# Designing a minibinder for a TerB family protein

The target is a TerB family tellurite resistance protein from Xanthomonadales.

Target sequence: MSTEGGMSGMLRDLGHMLGGLFGGGEVSPERKLTLEVLFGLLGYLAKLDSLITSHEADFINHKMDELNLNMRERELVSEALQHGRNREIDLSTEFKRFREVHKPGSEECERLYDALLHLAAADERLRPKERQFLETATVELGFDPSELDKRLAKLHTK

Starting binder sequence: MSSSDINFLIAIIYGIILFVEIEIKDAKKKKGDGKDERIKQLRHIKRTALKLLEELEKEEKKEKHH

The predicted pose of the binder on its target:
Amino acid sequence: MSTEGGMSGMLRDLGHMLGGLFGGGEVSPERKLTLEVLFGLLGYLAKLDSLITSHEADFINHKMDELNLNMRERELVSEALQHGRNREIDLSTEFKRFREVHKPGSEECERLYDALLHLAAADERLRPKERQFLETATVELGFDPSELDKRLAKLHTK
Amino acid sequence: MSSSDINFLIAIIYGIILFVEIEIKDAKKKKGDGKDERIKQLRHIKRTALKLLEELEKEEKKEKHH
Repeated sequence: MSTEGGMSGMLRDLGHMLGGLFGGGEVSPERKLTLEVLFGLLGYLAKLDSLITSHEADFINHKMDELNLNMRERELVSEALQHGRNREIDLSTEFKRFREVHKPGSEECERLYDALLHLAAADERLRPKERQFLETATVELGFDPSELDKRLAKLHTK
Repeated sequence: MSSSDINFLIAIIYGIILFVEIEIKDAKKKKGDGKDERIKQLRHIKRTALKLLEELEKEEKKEKHH
């Protein structure tokens, strides 16, 4: 039997808190756009790194269930991941959509950038296509081009 | 969990943090005595999610070196 360690407990605790906050509500246009762009870009990037497996949909659905995301949010995330994975998105368009709601250099742009960096920099090497993707994200999200190498170095020193 | 599973879970938690930050921003725009309690709750959720990220990053390093 697999053990459900402290991280699984933390995930369920977070889900209970989120269920009290987000349960049953409509997905606002801002949140819908944020989900679509974030997970579309993550799906695109994960395909570049061959990180997505045949079980990705089941894993994501299980984690969203543990986090008490409503059915509409689960469907949006799954669709966004699929569109990104299948190259059904245009990167420039998605970054533009995000910037129209979240100003360049905002906390929201910071969080999106952090998510992309963590996924791409999971190992010590960064493949050329992944670096090109991150260079684009850096500029599109309003960061100085030098930020990419600084942040990558920071992720690799821990 | 595999390294791939950990990376995807990290991405999901970033999505949750984005949602909470949007909710905090929206709550700050509203006037009323109740907004401080809502912001306090949202900040608590954000802190919990950030702590979970920290633990996931530790687990990611273990899988990387294993």

All structures and binding outcomes described here are computed, not measured.

## Y14H

Binder Tyr14 lies against target Asp114, Ala115 and His118, hydrogen bonding to the last. What happens with histidine in its place?

Prediction: Binding is reduced, and no reliable pose emerges. The smaller, more polar ring probably covers this patch less well. The starting design remains the running best.

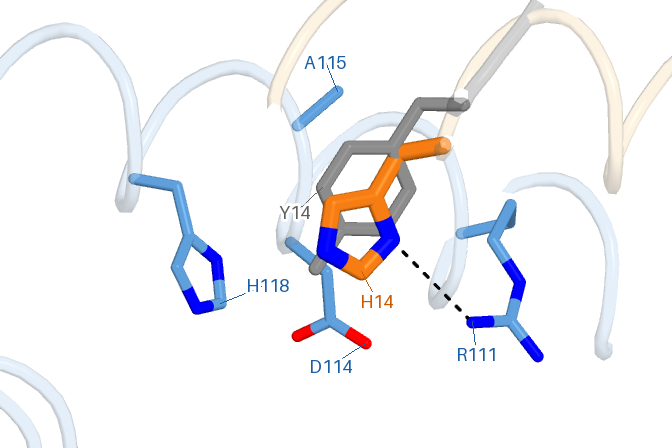
Y14H, with the old side chain gray, the new one orange, and target Arg111, Asp114, Ala115 and His118 blue. Each close-up shows one of several predicted models, with close polar atoms joined by dashes; a bond that most other predictions lack is treated as absent in the text.

## N7G + T48I

Binder Asn7 touches target Ala122, and binder Thr48 meets target Leu14 and Met17. How do glycine and isoleucine compare?

Prediction: The effect is negative, and the binder's placement is uncertain. Glycine may weaken the first helix, but neither change is tested alone.

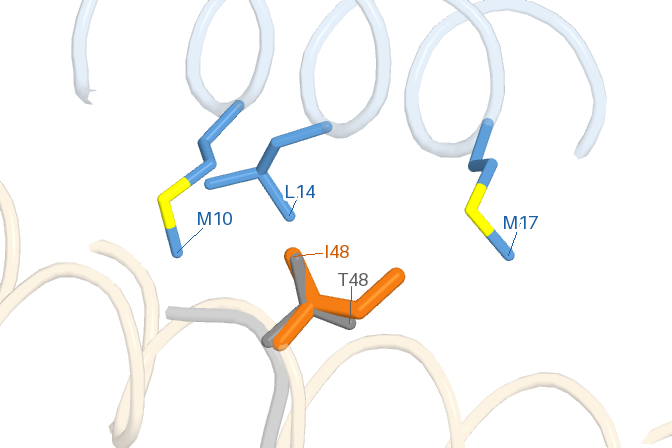
T48I beside target Met10, Leu14 and Met17.

## F8Y + L9Y + L42K

Binder Phe8 sits among target Ala46, Ile52, Phe59 and Ile60. Binder Leu9 touches target Phe59 and Lys63, and binder Leu42 meets target Leu21. What do two tyrosines and a lysine do?

Prediction: The candidate is expected to bind more weakly, with no dependable pose. Each change brings a polar group to a largely nonpolar contact, so any could be responsible.

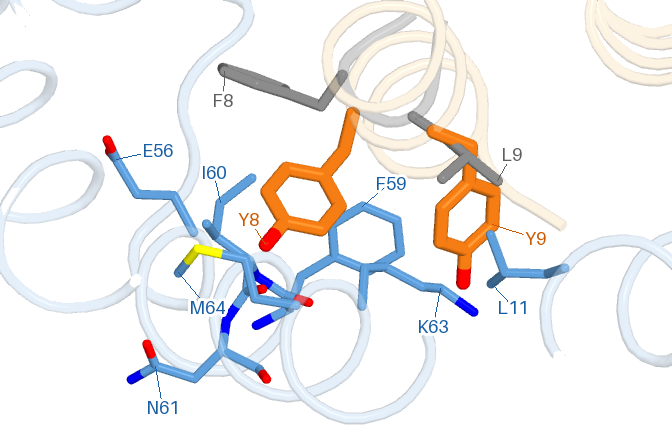
F8Y + L9Y laid onto the earlier pose, near target Phe59, Ile60 and Lys63.

## I45Y + K61Q

On the binder's second helix, Ile45 rests on target Met17 and Leu21, and Lys61 on target Lys158. How do tyrosine and glutamine fare?

Prediction: The pair is computed to impair binding. Without a trustworthy pose, contacts cannot explain why.

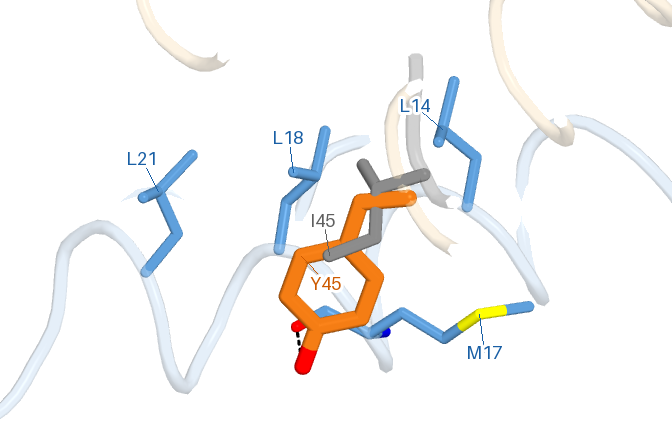
I45Y with target Leu14, Met17, Leu18 and Leu21.

## S4R

Early in the first helix, binder Ser4 hydrogen bonds to the backbone of target Leu51. What follows if it becomes arginine?

Prediction: Binding is improved. The arginine forms salt bridges with target Asp49 and Glu56, suggesting that a long, positive side chain suits this acidic patch. This candidate becomes the running best.

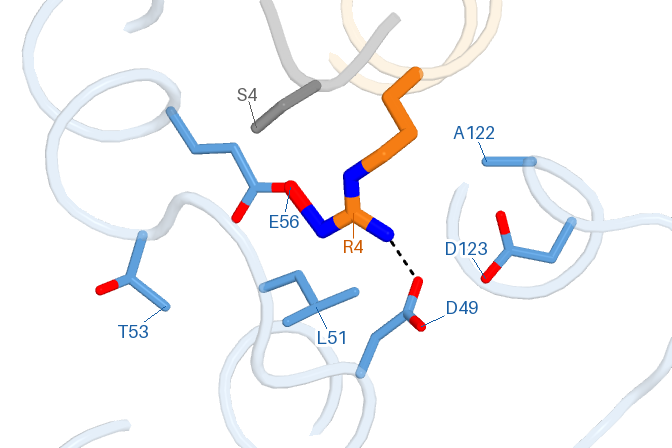
S4R near target Asp49, Leu51 and Glu56.

## F8I + L9F + F19L + H65N

Binder Phe8 now touches target Ala46, Glu56, Phe59, Ile60 and Leu119. Also on the binder, Leu9 meets target Phe59 and Lys63, Phe19 meets target Thr34 and Leu35, and His65 grazes target Lys158. What comes of changing all four?

Prediction: The candidate is expected to bind more tightly, and all four changes carry forward. On the binder, Ile8 keeps target Glu56, Phe59 and Ile60, Phe9 adds target Leu11, Leu19 adds target Arg31, and Asn65 has no lasting contact. Redistributing hydrophobic bulk may improve the fit, though no single change can be credited.

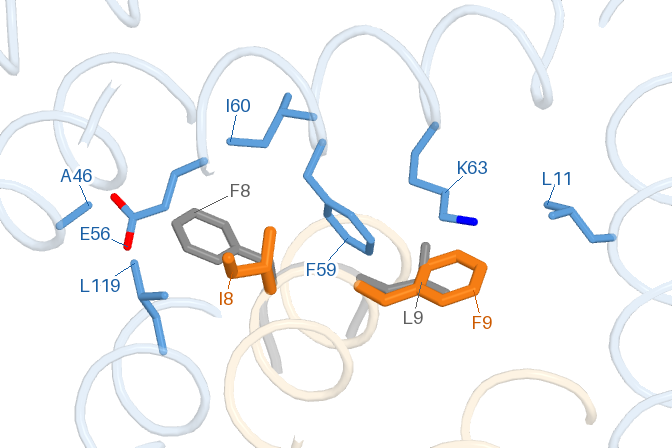
F8I + L9F among target Leu11, Phe59, Ile60 and Lys63.

## N7Y + L42A

Binder Asn7 lies against target His118 and Ala122, and binder Leu42 against target Leu21. What if the first grows and the second shrinks?

Prediction: The effect is positive, giving a new running best. The tyrosine keeps both contacts, adds target Ala121 and hydrogen bonds to the backbone of target Leu155, while the alanine hardly reaches target Leu21. The ring's reach may help, but the two changes cannot be separated.

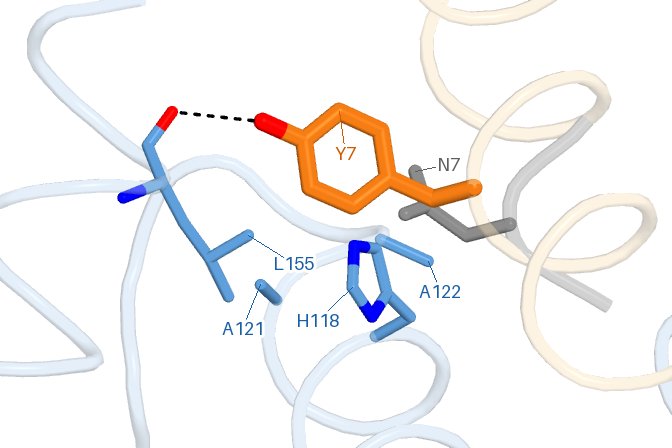
N7Y with target His118, Ala121, Ala122 and Leu155.

## E23S + L52I

Binder Glu23 forms a salt bridge with target Arg31 and touches target Leu21 and Phe22. Binder Leu52 meets target Met7 and Met10. How do serine and isoleucine perform?

Prediction: Computed binding is reduced. Serine replaces the salt bridge with a hydrogen bond and loses target Phe22, while isoleucine trades target Met7 for Leu14. Losing the charge pair is one plausible cause.

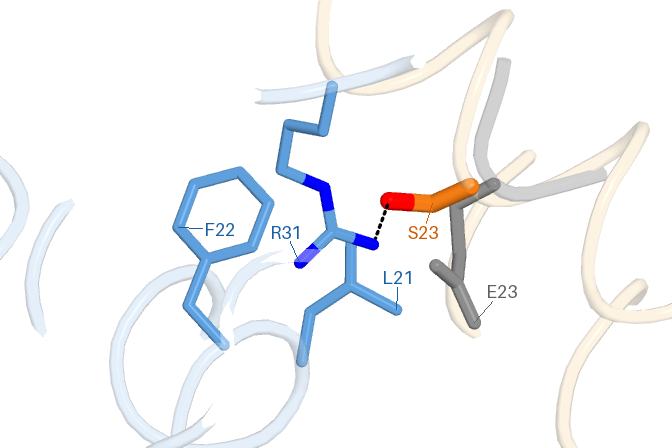
E23S beside target Leu21, Phe22 and Arg31.

## D5E + I12L + I22V

Binder Asp5 hydrogen bonds to target His55 and touches target Phe59. Binder Ile12 meets target Phe59, Ile60 and Lys63, and binder Ile22 meets target Glu30, Thr34 and His102. What do three conservative changes do?

Prediction: Together they are expected to be advantageous, and they enter the running best. Binder Leu12 contacts target Ile60, Lys63, Met64 and Leu67. The glutamate loses the hydrogen bond, and the valine exchanges target His102 for Arg31. Leucine's shape may fit its largely hydrophobic site better, although its contribution is not isolated.

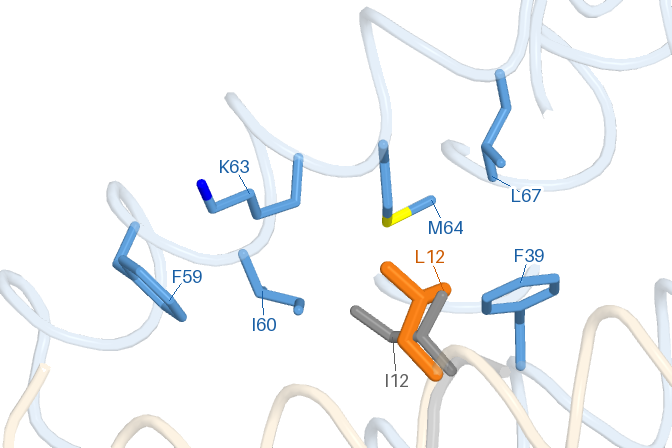
I12L among target Ile60, Lys63, Met64 and Leu67.

## V20I

Binder Val20 only brushes target Leu18. What does one more carbon do?

Prediction: Binding is essentially unchanged. Isoleucine settles against target Leu18, apparently adding too little to matter, and the running best keeps valine.

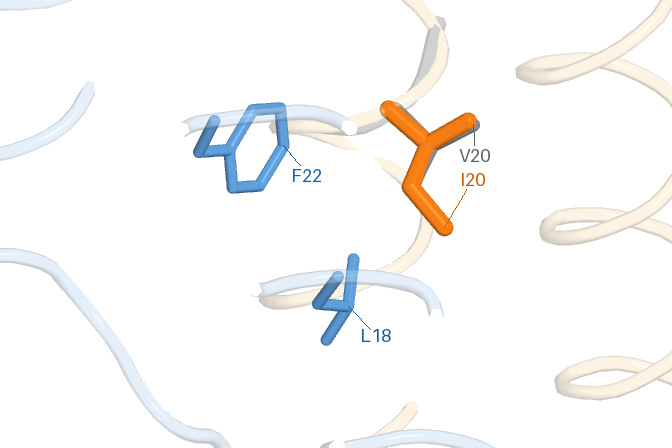
V20I near target Leu18 and Phe22.

## Y7S + D26E

Binder Tyr7 covers target His118, Ala121 and Ala122 and bonds to the target's Leu155 backbone. Binder Asp26 hydrogen bonds to target Ser28, close to target Glu30. What happens with serine and glutamate?

Prediction: The pair is computed to be tolerated, without gain, and is not kept. Serine retains only target Ala122, while glutamate loses its hydrogen bond and rests against the like-charged target Glu30. The tyrosine's contacts therefore seem less important than they look.

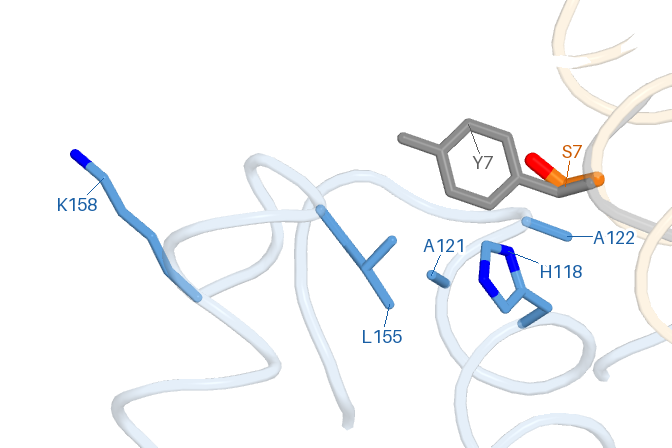
Y7S with target His118, Ala121, Ala122 and Leu155.

## A11R + L19F + E55D

On the binder, Ala11 faces target Ala115, His118 and Leu119, Leu19 meets target Thr34 and Leu35, and Glu55 meets target Met7 and Met10. How do arginine, phenylalanine and aspartate fare?

Prediction: Binding is greatly reduced, leaving no credible pose. A long, charged side chain may not fit the alanine's mostly nonpolar site, but the other changes could contribute.

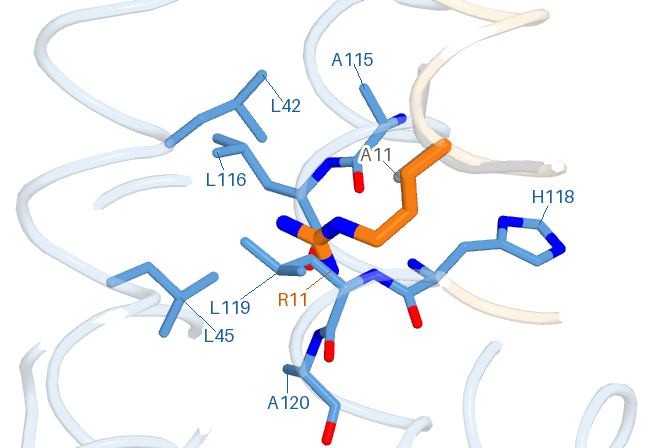
A11R laid onto the earlier pose, among target Leu42, Ala115, His118 and Leu119.

## A11R + I16F + E59D

Binder Ala11 again starts against target Ala115, His118 and Leu119. Binder Ile16 touches target Leu18 and Leu67, while binder Glu59 hydrogen bonds to target Thr3 and touches target Met7. What does this combination give?

Prediction: The effect is strongly negative, again with no reliable placement. Suspicion falls on A11R, shared with the previous candidate, although it is not isolated.

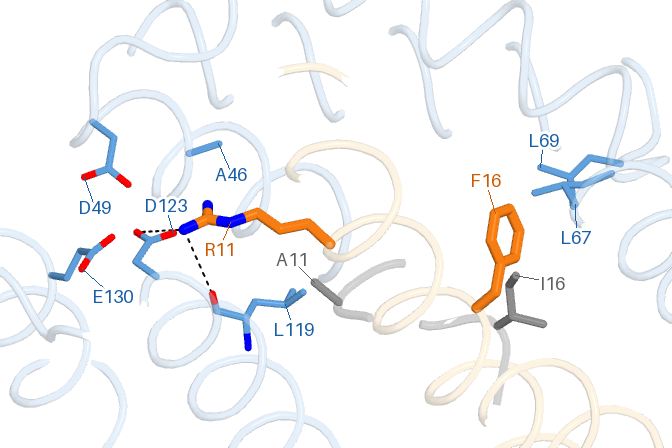
A11R + I16F with target Asp49, Leu67, Leu119 and Asp123.

## L18F + A49L + K64Y

Binder Leu18 nestles among target Thr34, Leu38, Phe98, Glu108 and Arg111. Binder Ala49 touches target Leu14, and binder Lys64 skims target Leu155 and His156. What does extra bulk do?

Prediction: The candidate is expected to bind far more weakly. Phenylalanine gains target His102 but loses target Leu38 and Arg111, leucine still meets target Leu14, and tyrosine grazes target Glu124. Binder Tyr7, Ile8 and Ala11 also lose contacts, so the bulk may displace the first helix.

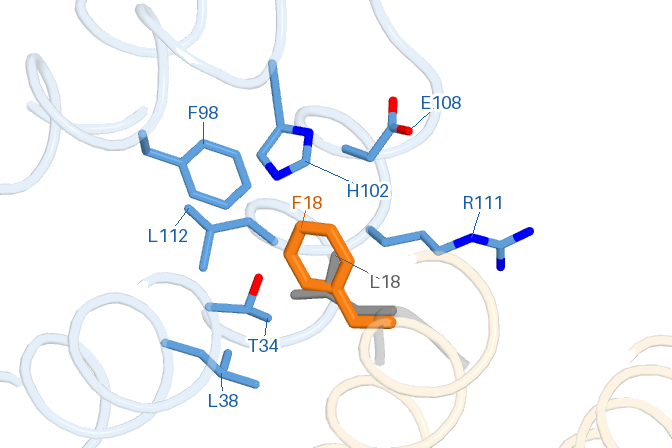
L18F among target Thr34, Leu38, Phe98 and His102.

## R4N + E55W

Binder Arg4 pairs with target Glu56 and hydrogen bonds to the target's Leu51 backbone. Binder Glu55 lies on target Met7 and Met10. How do asparagine and tryptophan compare?

Prediction: The changes are computed to impair binding. Asparagine makes only marginal contacts, while tryptophan keeps both methionines. The missing salt bridge is a likely cause, consistent with the S4R result.

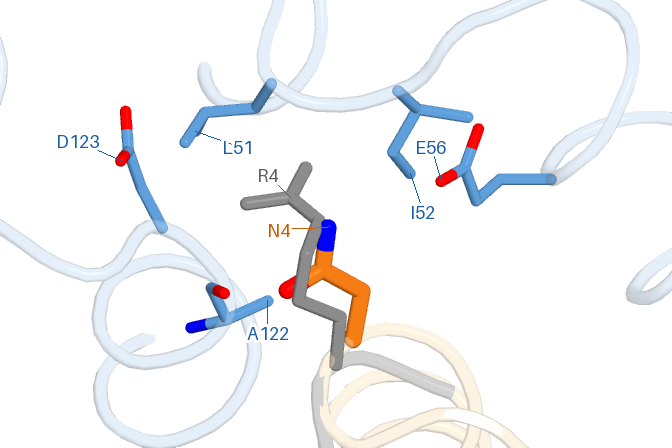
R4N near target Leu51, Glu56, Ala122 and Asp123.

## E5D + V20I + E60H

On the binder, Glu5 touches target Phe59, Val20 brushes target Leu18, and Glu60 has no persistent partner. What comes of aspartate, isoleucine and histidine?

Prediction: The effect is about neutral, and the running best stands. Aspartate keeps target Phe59 but approaches the like-charged target Glu56, isoleucine rests on target Leu18, and histidine scarcely reaches target Lys158. These differences may be minor or may cancel.

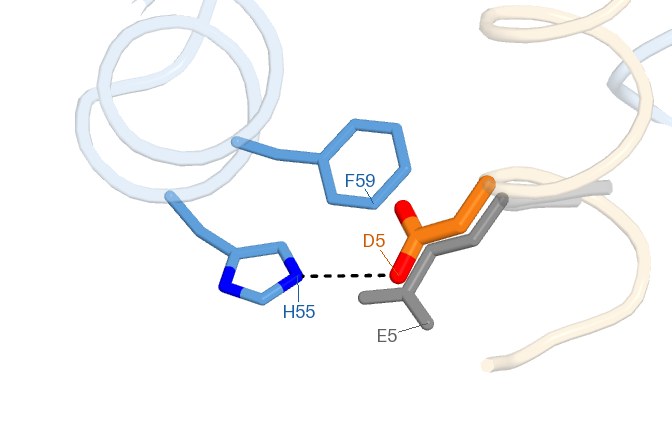
E5D beside target His55 and Phe59.

## A11F + Q41Y

Binder Ala11 sits against target Ala115, His118 and Leu119, and binder Gln41 lightly touches target Leu21. What happens with aromatic rings at both?

Prediction: Modelled binding is sharply reduced. Phenylalanine reaches target Leu38, Leu42 and Leu116, and tyrosine meets target Met17, Gly20 and Leu21. However, binder Arg4 and Tyr7 lose their hydrogen bonds to the target backbone. The new contacts may come at the cost of the helix's overall fit.

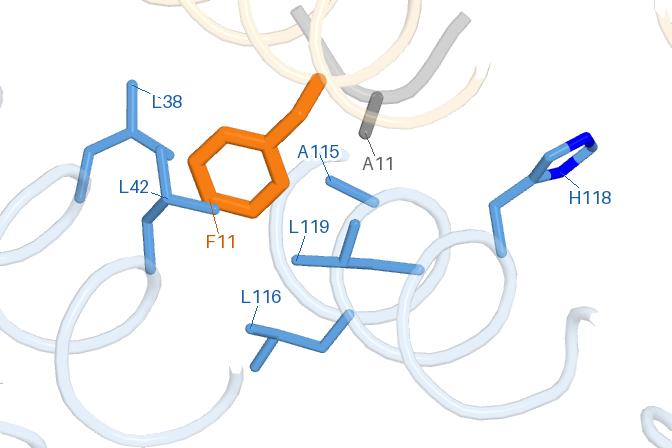
A11F among target Leu38, Leu42, Ala115, Leu116 and Leu119.

## Y7T + A11W + I13W + V22R

Binder Tyr7 and Ala11 lie along the target helix from Ala115 to Ala122. Binder Ile13 grazes target Leu11 and Leu14, and binder Val22 meets target Glu30, Arg31 and Thr34. What do threonine, two tryptophans and arginine do?

Prediction: The set is expected to be severely damaging. Both tryptophans find broad hydrophobic contact, but threonine almost disengages and arginine trades valine's contacts for a hydrogen bond to the target's Val101 backbone. Crowding at binder position 11 would fit all its replacements, though none is tested alone.

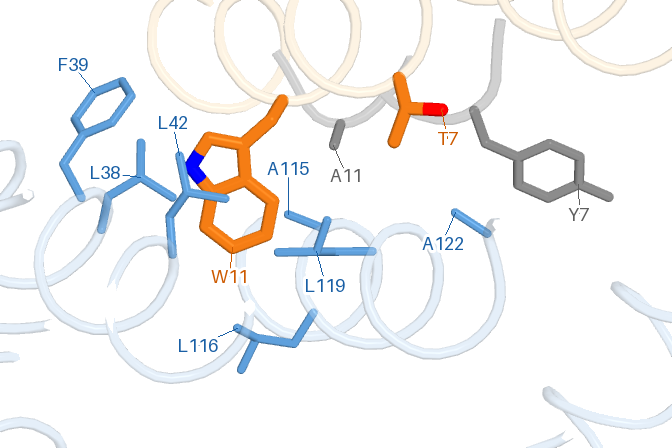
A11W + Y7T with target Leu38, Phe39, Leu42, Leu119 and Ala122.

## L12K

Binder Leu12 contacts target Ile60, Lys63, Met64 and Leu67. How does lysine fare there?

Prediction: Binding is reduced. Lysine hydrogen bonds to the backbone of target Lys63 but loses target Ile60 and Leu67. One polar bond probably cannot repay the lost hydrophobic packing.

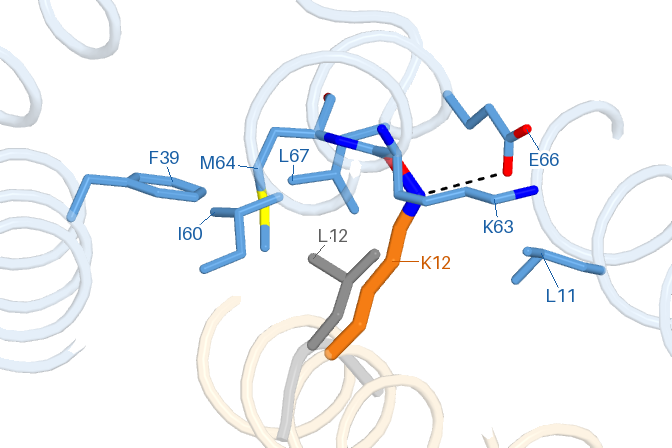
L12K among target Ile60, Lys63, Met64 and Leu67.

## The overall best and what the target wants

The overall best carries S4R + D5E + N7Y + F8I + L9F + I12L + F19L + I22V + L42A + H65N. It is predicted to bind far more tightly than the starting design, through a confidently modelled interface.

Final sequence: MSSREIYIFIALIYGIILLVEVEIKDAKKKKGDGKDERIKQARHIKRTALKLLEELEKEEKKEKNH

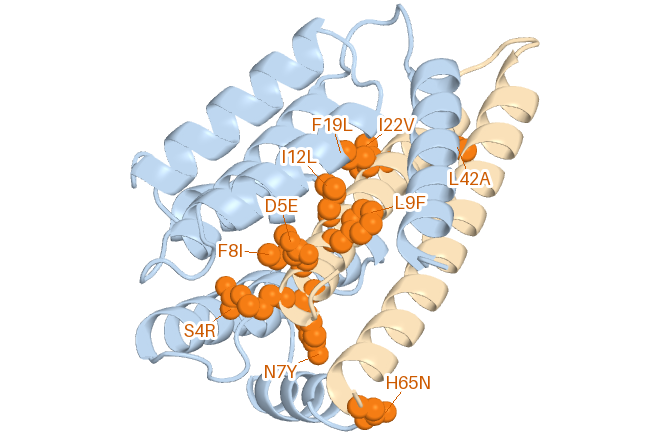
The final complex, with the target pale blue, the binder pale orange and side chains that differ from the start as orange spheres.

The predictions favor a first helix with a closely fitted hydrophobic face. That means medium aliphatic side chains at binder positions 8, 12, 18 and 19, with room for phenylalanine at 9. They also favor tyrosine over histidine at 14 and a small residue at 11, facing target Ala115, His118 and Leu119. On the second helix, binder Ile45, Thr48, Ala49 and Leu52 cover the target's methionines and leucines from Met7 to Leu21.

Complementary charges flank this core. Binder Arg4, beside target Glu56, has the clearest support. Binder Glu23 pairs with target Arg31, binder Glu21 with target Arg111, and binder Lys25 with target Glu30 and Glu108. Binder positions 5, 7, 20 and 26 appear to allow some variation.

The predictions argue against lysine at binder position 12 and, less directly, against giving up the salt bridges at 4 and 23. The largest predicted losses accompany added bulk at 11, or at 18 and 49 together, always alongside other changes. Extra contacts appear useful only when the rest of the interface stays seated.